Stepwise changes to a nanobody against NedR

The target is the putative transcriptional regulatory protein NedR, from an unclassified Arthrobacter.

Target sequence: MDVRQALESGLIGSSMDVMTAEQLALIEEAVKRMEELAASGENFVAADAEFHRRLFEPLNNELLINLMGVFWKVYRKIHVEIGSDNEDLVATAAMHRSIYTAVATGDKLAAAELLNRHFDGIRRRISEAVAV

Starting nanobody, numbered sequentially along the chain: QVQLQESGGGLVQPGGSLRLSCAASGTTSKYYGMGWYRQAPGKERELVASILSPDRIIYAESVEGRFTISRDNVKNTLYLQMNSLKPEDTAMYYCRDLIDDSWGQGTQVTVSS

Modelled complex:
């Protein structure tokens, strides 16, 4: 988590510098999918992965994308073991919408801060789920 | 740090209406992501309504058509208009900022004859 958080919060501003309108629309598509699934009480593990991958696609760095894929596989395994039933899907979708909104409005500091807050929340949920 | 204060709860008869308010103070989030939750005695806290963006509002099935969530960005206040209240709506109602993960102290709604 710490490595992924540092990469995403540290690189989001650079990605935003080169992001096209088409790429931004694909990011919102992932957010809309998360919101739709949250409304029906369904997990959105795949849409979550696509959101984070699409955020950094503008950097055109294949190694970074592959590394994010590895982080995704680890997160998915943890998420299955600690149970998606404990996740507040609506709150998670709301966080992704807020990150997208900061990106869409060009607010680099907010985008980085919201990503940091997003990862802090994930870390807290994992810690609570594994506490004996 | 967003601080949330709920108000507007009370005792009403079945079929009645109440309007809950949630005043936000402190550092105010400029992004959407607020909601109302409720907890009846002996039950888990559940989502009632949330507003994720101006055009994305989510309601629990049990309240759809009866409750309306809205936000006044000038007053920085979240509202829940509750119509056609039923005894099963009796609960402590909590306001939550979904982005800051902040909760209010709650306001009691009791629906009984």

All structures and outcomes here are computed predictions, and none has been measured.

Step 1. What happens when the nanobody receives the CDR3 replacements L98V and D101M?

Prediction: The pair is strongly disfavored by the calculation, and the starting sequence remains the working design. Binder L98 lies against target A91 and A94, while binder D101 forms a salt bridge with target R124. Valine has less reach and methionine has no charge. Either could matter, but the variant has no reliable placement from which to judge.

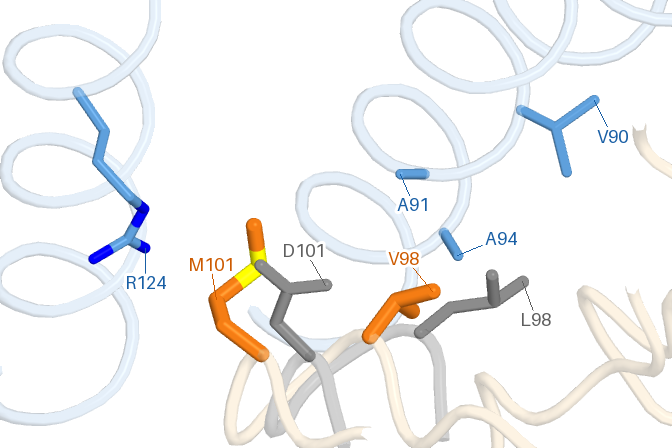
L98V and D101M near target V90, A91, A94 and R124, with old side chains in gray, new ones in orange and target residues in blue. Each close-up shows one of several predicted models, with close polar atoms joined by dashes; a bond that most other predictions lack is treated as absent in the text.

Step 2. How does the design respond to R56V in CDR2 with D100Y in CDR3?

Prediction: Predicted binding is stronger, and both replacements enter the working design. Valine gives up arginine's salt bridge to target E35 but still touches that residue. Tyrosine trades aspartate's salt bridge to target R117 for packing and a backbone hydrogen bond, and binder L52 gains contact with target A93. Close packing may suit these spots better than exposed charge pairs, though neither replacement can be credited alone.

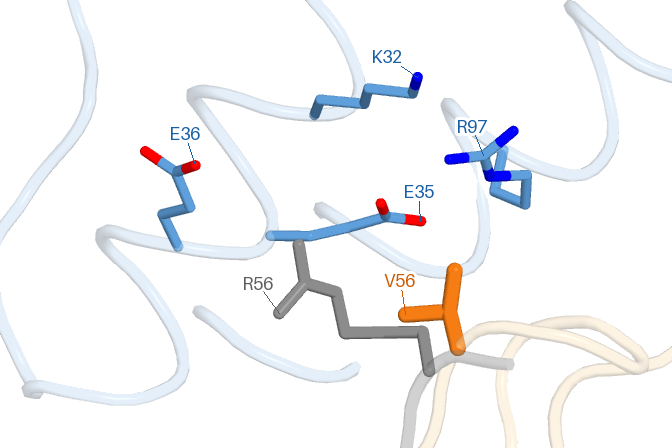
R56V beside target K32, E35, E36 and R97.

Step 3. What follows from I99N and Y100Q in CDR3?

Prediction: The predicted effect is negative, so neither is kept. Binder I99 rests on target A94, M95 and S98, with a backbone hydrogen bond to target R117. Asparagine offers only a hydrogen bond to that serine, and glutamine hardly reaches the arginine that Y100 lies against. The polar amides seem a poor exchange for the lost packing.

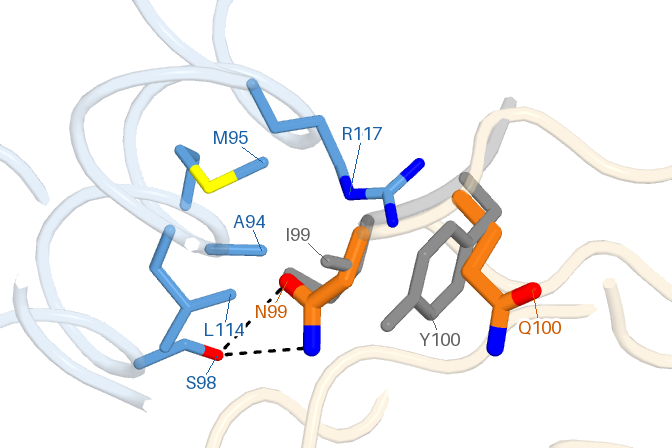
I99N and Y100Q with target A94, M95, S98 and R117.

Step 4. What about R96Y and Y100F, also in CDR3?

Prediction: Predicted binding is much weaker, and the pair is dropped. Binder R96, initially paired with target D88, by now only grazes target A91, while Y100 engages target R117. The variant swaps a charge for a ring and removes a hydroxyl. Its position on the target is too uncertain to show which change matters.

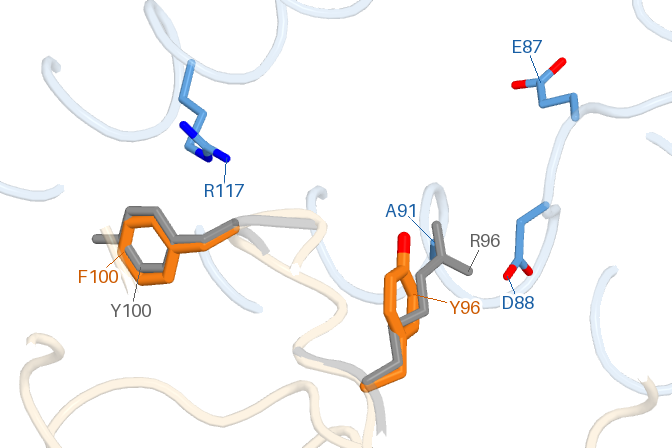
Y100F and R96Y near target D88, A91 and R117.

Step 5. How do L52D and I58F in CDR2 fare?

Prediction: The calculation strongly disfavors them, leaving the working design unchanged. Binder L52 covers target E35, A93 and A94, and binder I58 meets target A39. No dependable binding geometry emerges for the variant. Aspartate may be repelled by the glutamate, and phenylalanine may be too bulky for its place.

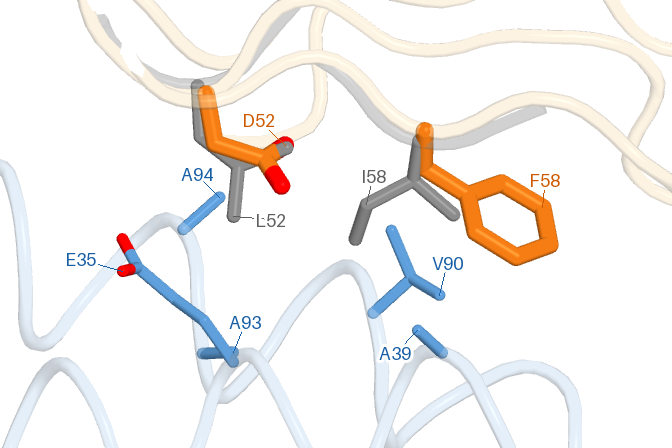
L52D and I58F laid onto the earlier design's pose, near target E35, A39, A93 and A94.

Step 6. What is the effect of I99F with D101G in CDR3?

Prediction: The predicted effect is strongly negative, and both are discarded. Binder I99 fits against target A94, M95 and S98, whereas binder D101 now only brushes target R124. A ring could crowd the helix and glycine could loosen the loop, but the modelled complex is too uncertain to confirm either idea.

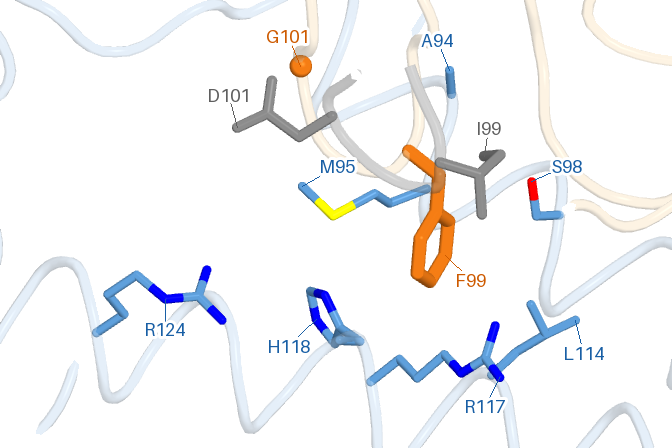
I99F and D101G with target A94, M95, S98 and R124.

Step 7. What does L52R in CDR2 do by itself?

Prediction: It is heavily disfavored by the calculation, so leucine stays. Arginine might in principle pair with target E35, yet the nanobody no longer finds a convincing position. Leucine also covers target A93 and A94, and these small nonpolar residues probably make poor neighbors for a long, charged side chain.

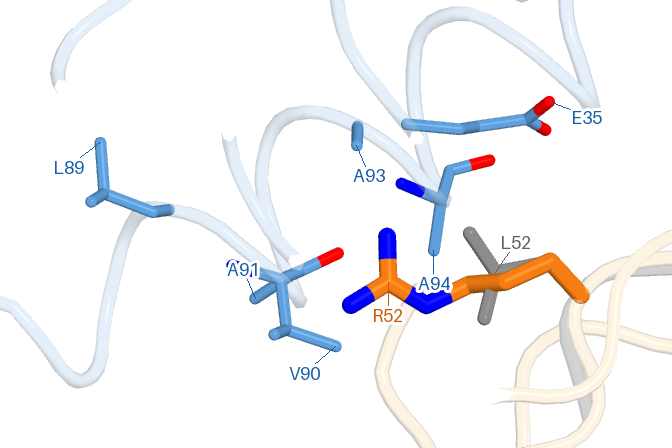
L52R laid onto the earlier design's pose, beside target E35, A93 and A94.

Step 8. What comes of T28I and Y32D in CDR1?

Prediction: The predicted effect is positive, and both join the working design. Neither position holds a lasting contact with the target before or after, and binder S53 loses its packing against target R97. The contacts do not explain the gain, although an influence on loop shape is possible.

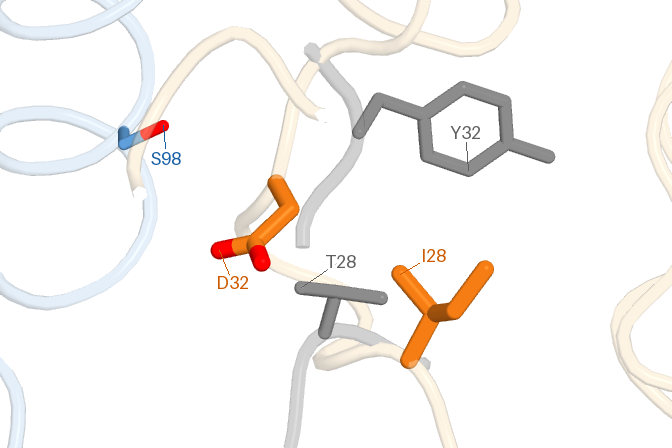
Y32D and T28I, with target S98.

Step 9. How does the design take Y31F in CDR1 with I58L in CDR2?

Prediction: Predicted binding is far weaker, and neither is carried forward. Binder Y31 lies among target T101, A102, D107, A110 and L114, hydrogen bonding to target T105 and D107 and, through the backbone, to S98. Phenylalanine keeps most of the packing but none of these bonds. Leucine still meets target A39 and adds V90, while binder L52 loses target A93 and binder S53 regains target R97. The missing hydroxyl is a plausible cause, but the change at 58 may contribute.

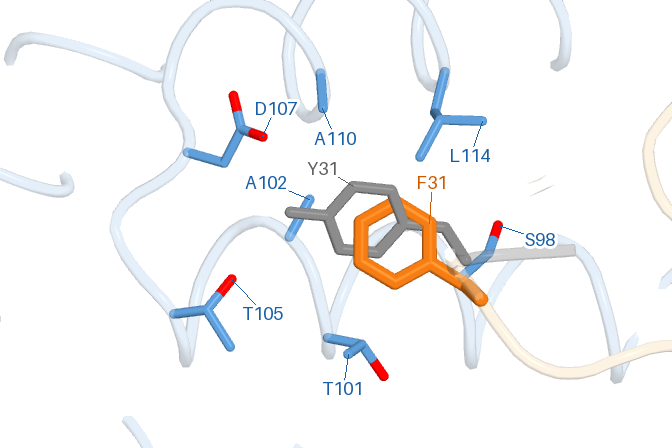
Y31F among target S98, T101, A102, T105, D107, A110 and L114.

Step 10. What if D32Y in CDR1 and Y100D in CDR3 restore the starting residues?

Prediction: The calculation disfavors this, so the working design keeps D32 and Y100. Position 32 remains without a stable target contact. Aspartate at 100 recovers the salt bridge to target R117 in place of tyrosine's packing, and binder Y31 gains packing on target S98. The ring may be the better partner for that arginine, but either reversal could account for the decline.

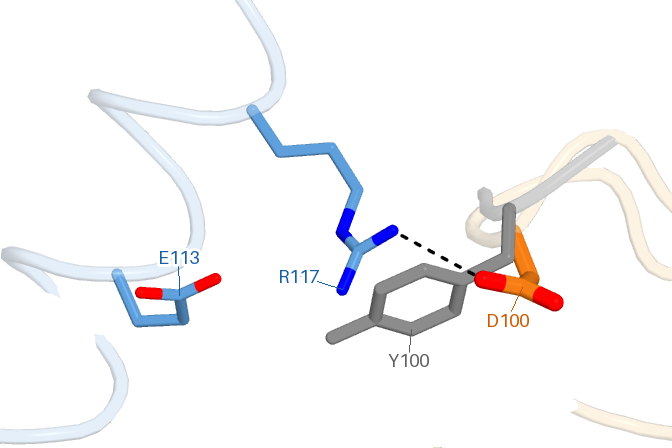
Y100D near target E113 and R117.

Step 11. What results from I58V alone in CDR2?

Prediction: The predicted effect is sharply negative, and isoleucine is retained. Valine still touches target A39, and both it and binder L52 pick up target V90. Farther away, binder Y31 loses its packing on target A102 and its hydrogen bonds to target T105 and D107. The shorter side chain may let the nanobody shift, unseating CDR1.

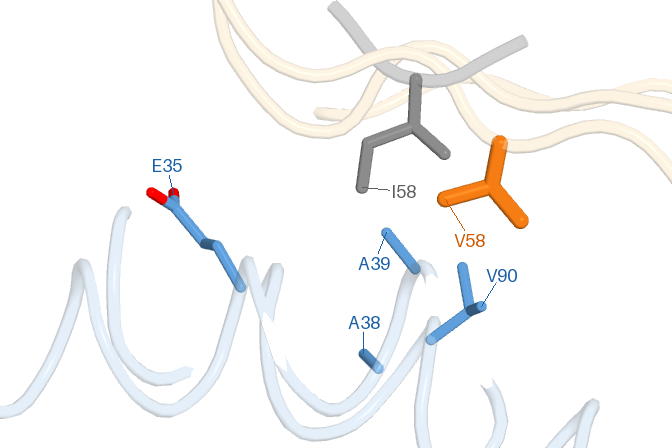
I58V near target E35, A38, A39 and V90.

Step 12. How does I99V in CDR3 compare?

Prediction: Predicted binding is much weaker, so I99 stays. Isoleucine spans target A94, M95 and S98, while valine, one carbon smaller, reaches only the methionine. Binder Y31 gains packing on target S98 and binder S53 on target R97, but this apparently cannot compensate. The site seems to need isoleucine's reach as well as its nonpolar character.

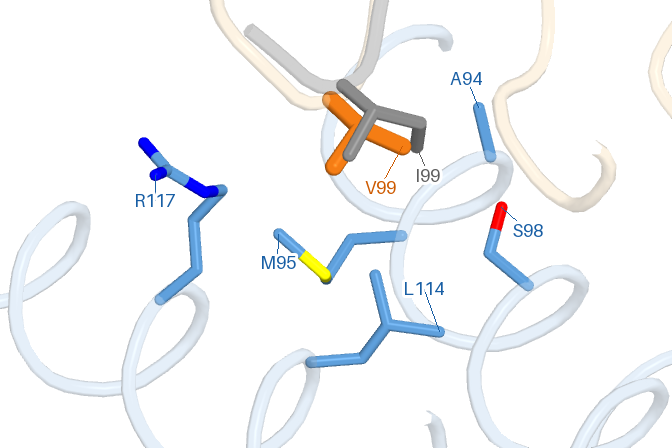
I99V with target A94, M95 and S98.

Step 13. What happens with Y31L in CDR1 and Y100E in CDR3?

Prediction: This combination is strongly disfavored by the calculation and is set aside. Leucine holds none of tyrosine's contacts with the target patch from S98 to L114. Glutamate replaces packing on target R117 with a salt bridge, and binder D101 pairs with target R124. These charge pairs appear unable to offset the loss of the rings.

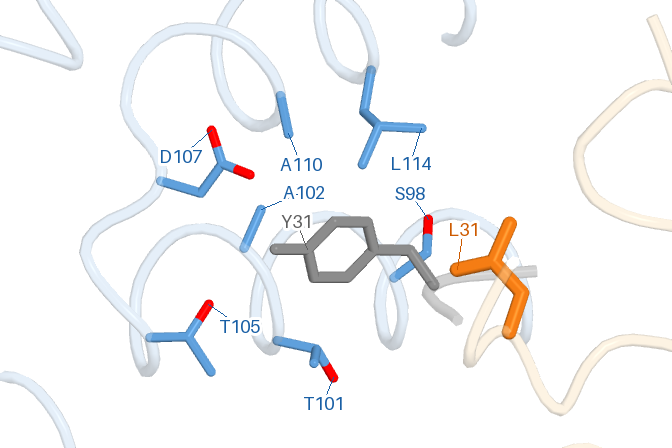
Y31L near target T101, A102, T105, D107, A110 and L114.

Step 14. What does G33A in CDR1 change?

Prediction: Predicted binding is stronger, and A33 becomes part of the working design. Glycine has no persistent target contact, and alanine only just reaches target A94. Elsewhere, binder K30, S53 and L98 gain packing on target T101, R97 and V90 respectively, while binder Y31 loses its hydrogen bond to target T105. The added methyl may steady the loop and help neighboring residues settle.

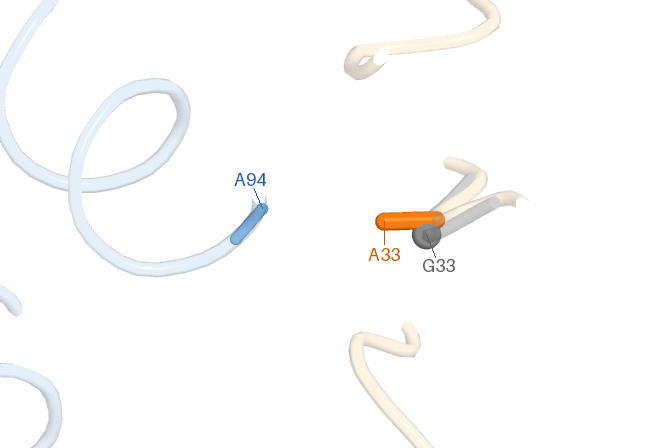
G33A beside target A94.

Step 15. What is the result of L52I in CDR2?

Prediction: The predicted effect is about neutral, and the working design keeps leucine. Isoleucine retains target A94 and exchanges target E35 and A93 for R97. A nonpolar side chain of the same size seems able to find comparable packing here.

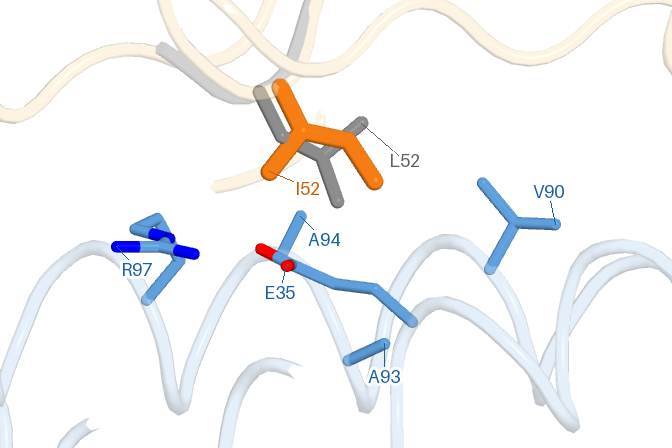
L52I among target E35, A93, A94 and R97.

The best design overall comes from step 14 and carries T28I, Y32D, G33A, R56V and D100Y. Its modelled interface is confident, and its predicted binding is much stronger than that of the starting nanobody.

Final sequence: QVQLQESGGGLVQPGGSLRLSCAASGTISKYDAMGWYRQAPGKERELVASILSPDVIIYAESVEGRFTISRDNVKNTLYLQMNSLKPEDTAMYYCRDLIYDSWGQGTQVTVSS

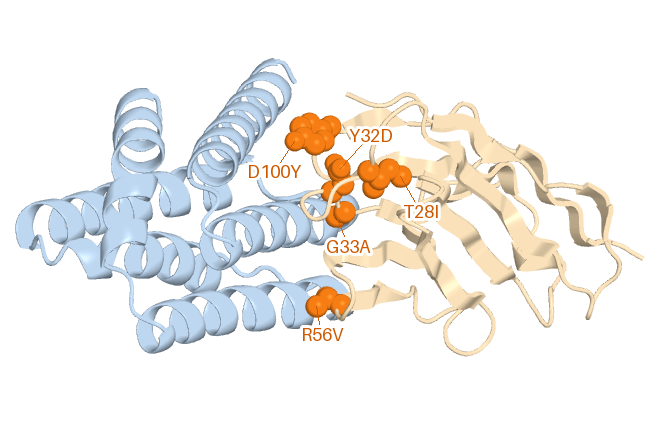
The whole final complex, with the target in pale blue, the binder in pale orange and side chains that differ from the start as orange spheres.

Against this largely helical surface of NedR, the predictions favor closely fitted nonpolar side chains. Binder I99 covers target A94, M95 and S98, and binder I58 meets target A39 and V90, with isoleucine preferred over valine at both positions. Binder L47 and L98 add packing around target V90. Position 52 accepts leucine or isoleucine beside target A94.

The calculations also favor tyrosine at binder 31, packing among target T101, A102, A110 and L114 while hydrogen bonding to target D107. Alanine is preferred to glycine at binder 33. Y100 against target R117, V56 against target E35, and binder I28 and D32 are supported only as members of paired replacements.

The predictions argue against shortening the isoleucines, putting a charge at 52, or giving up packing to gain a salt bridge. Variants lacking tyrosine at 31 or carrying phenylalanine at 58 or 99 are also disfavored, though each includes a second replacement.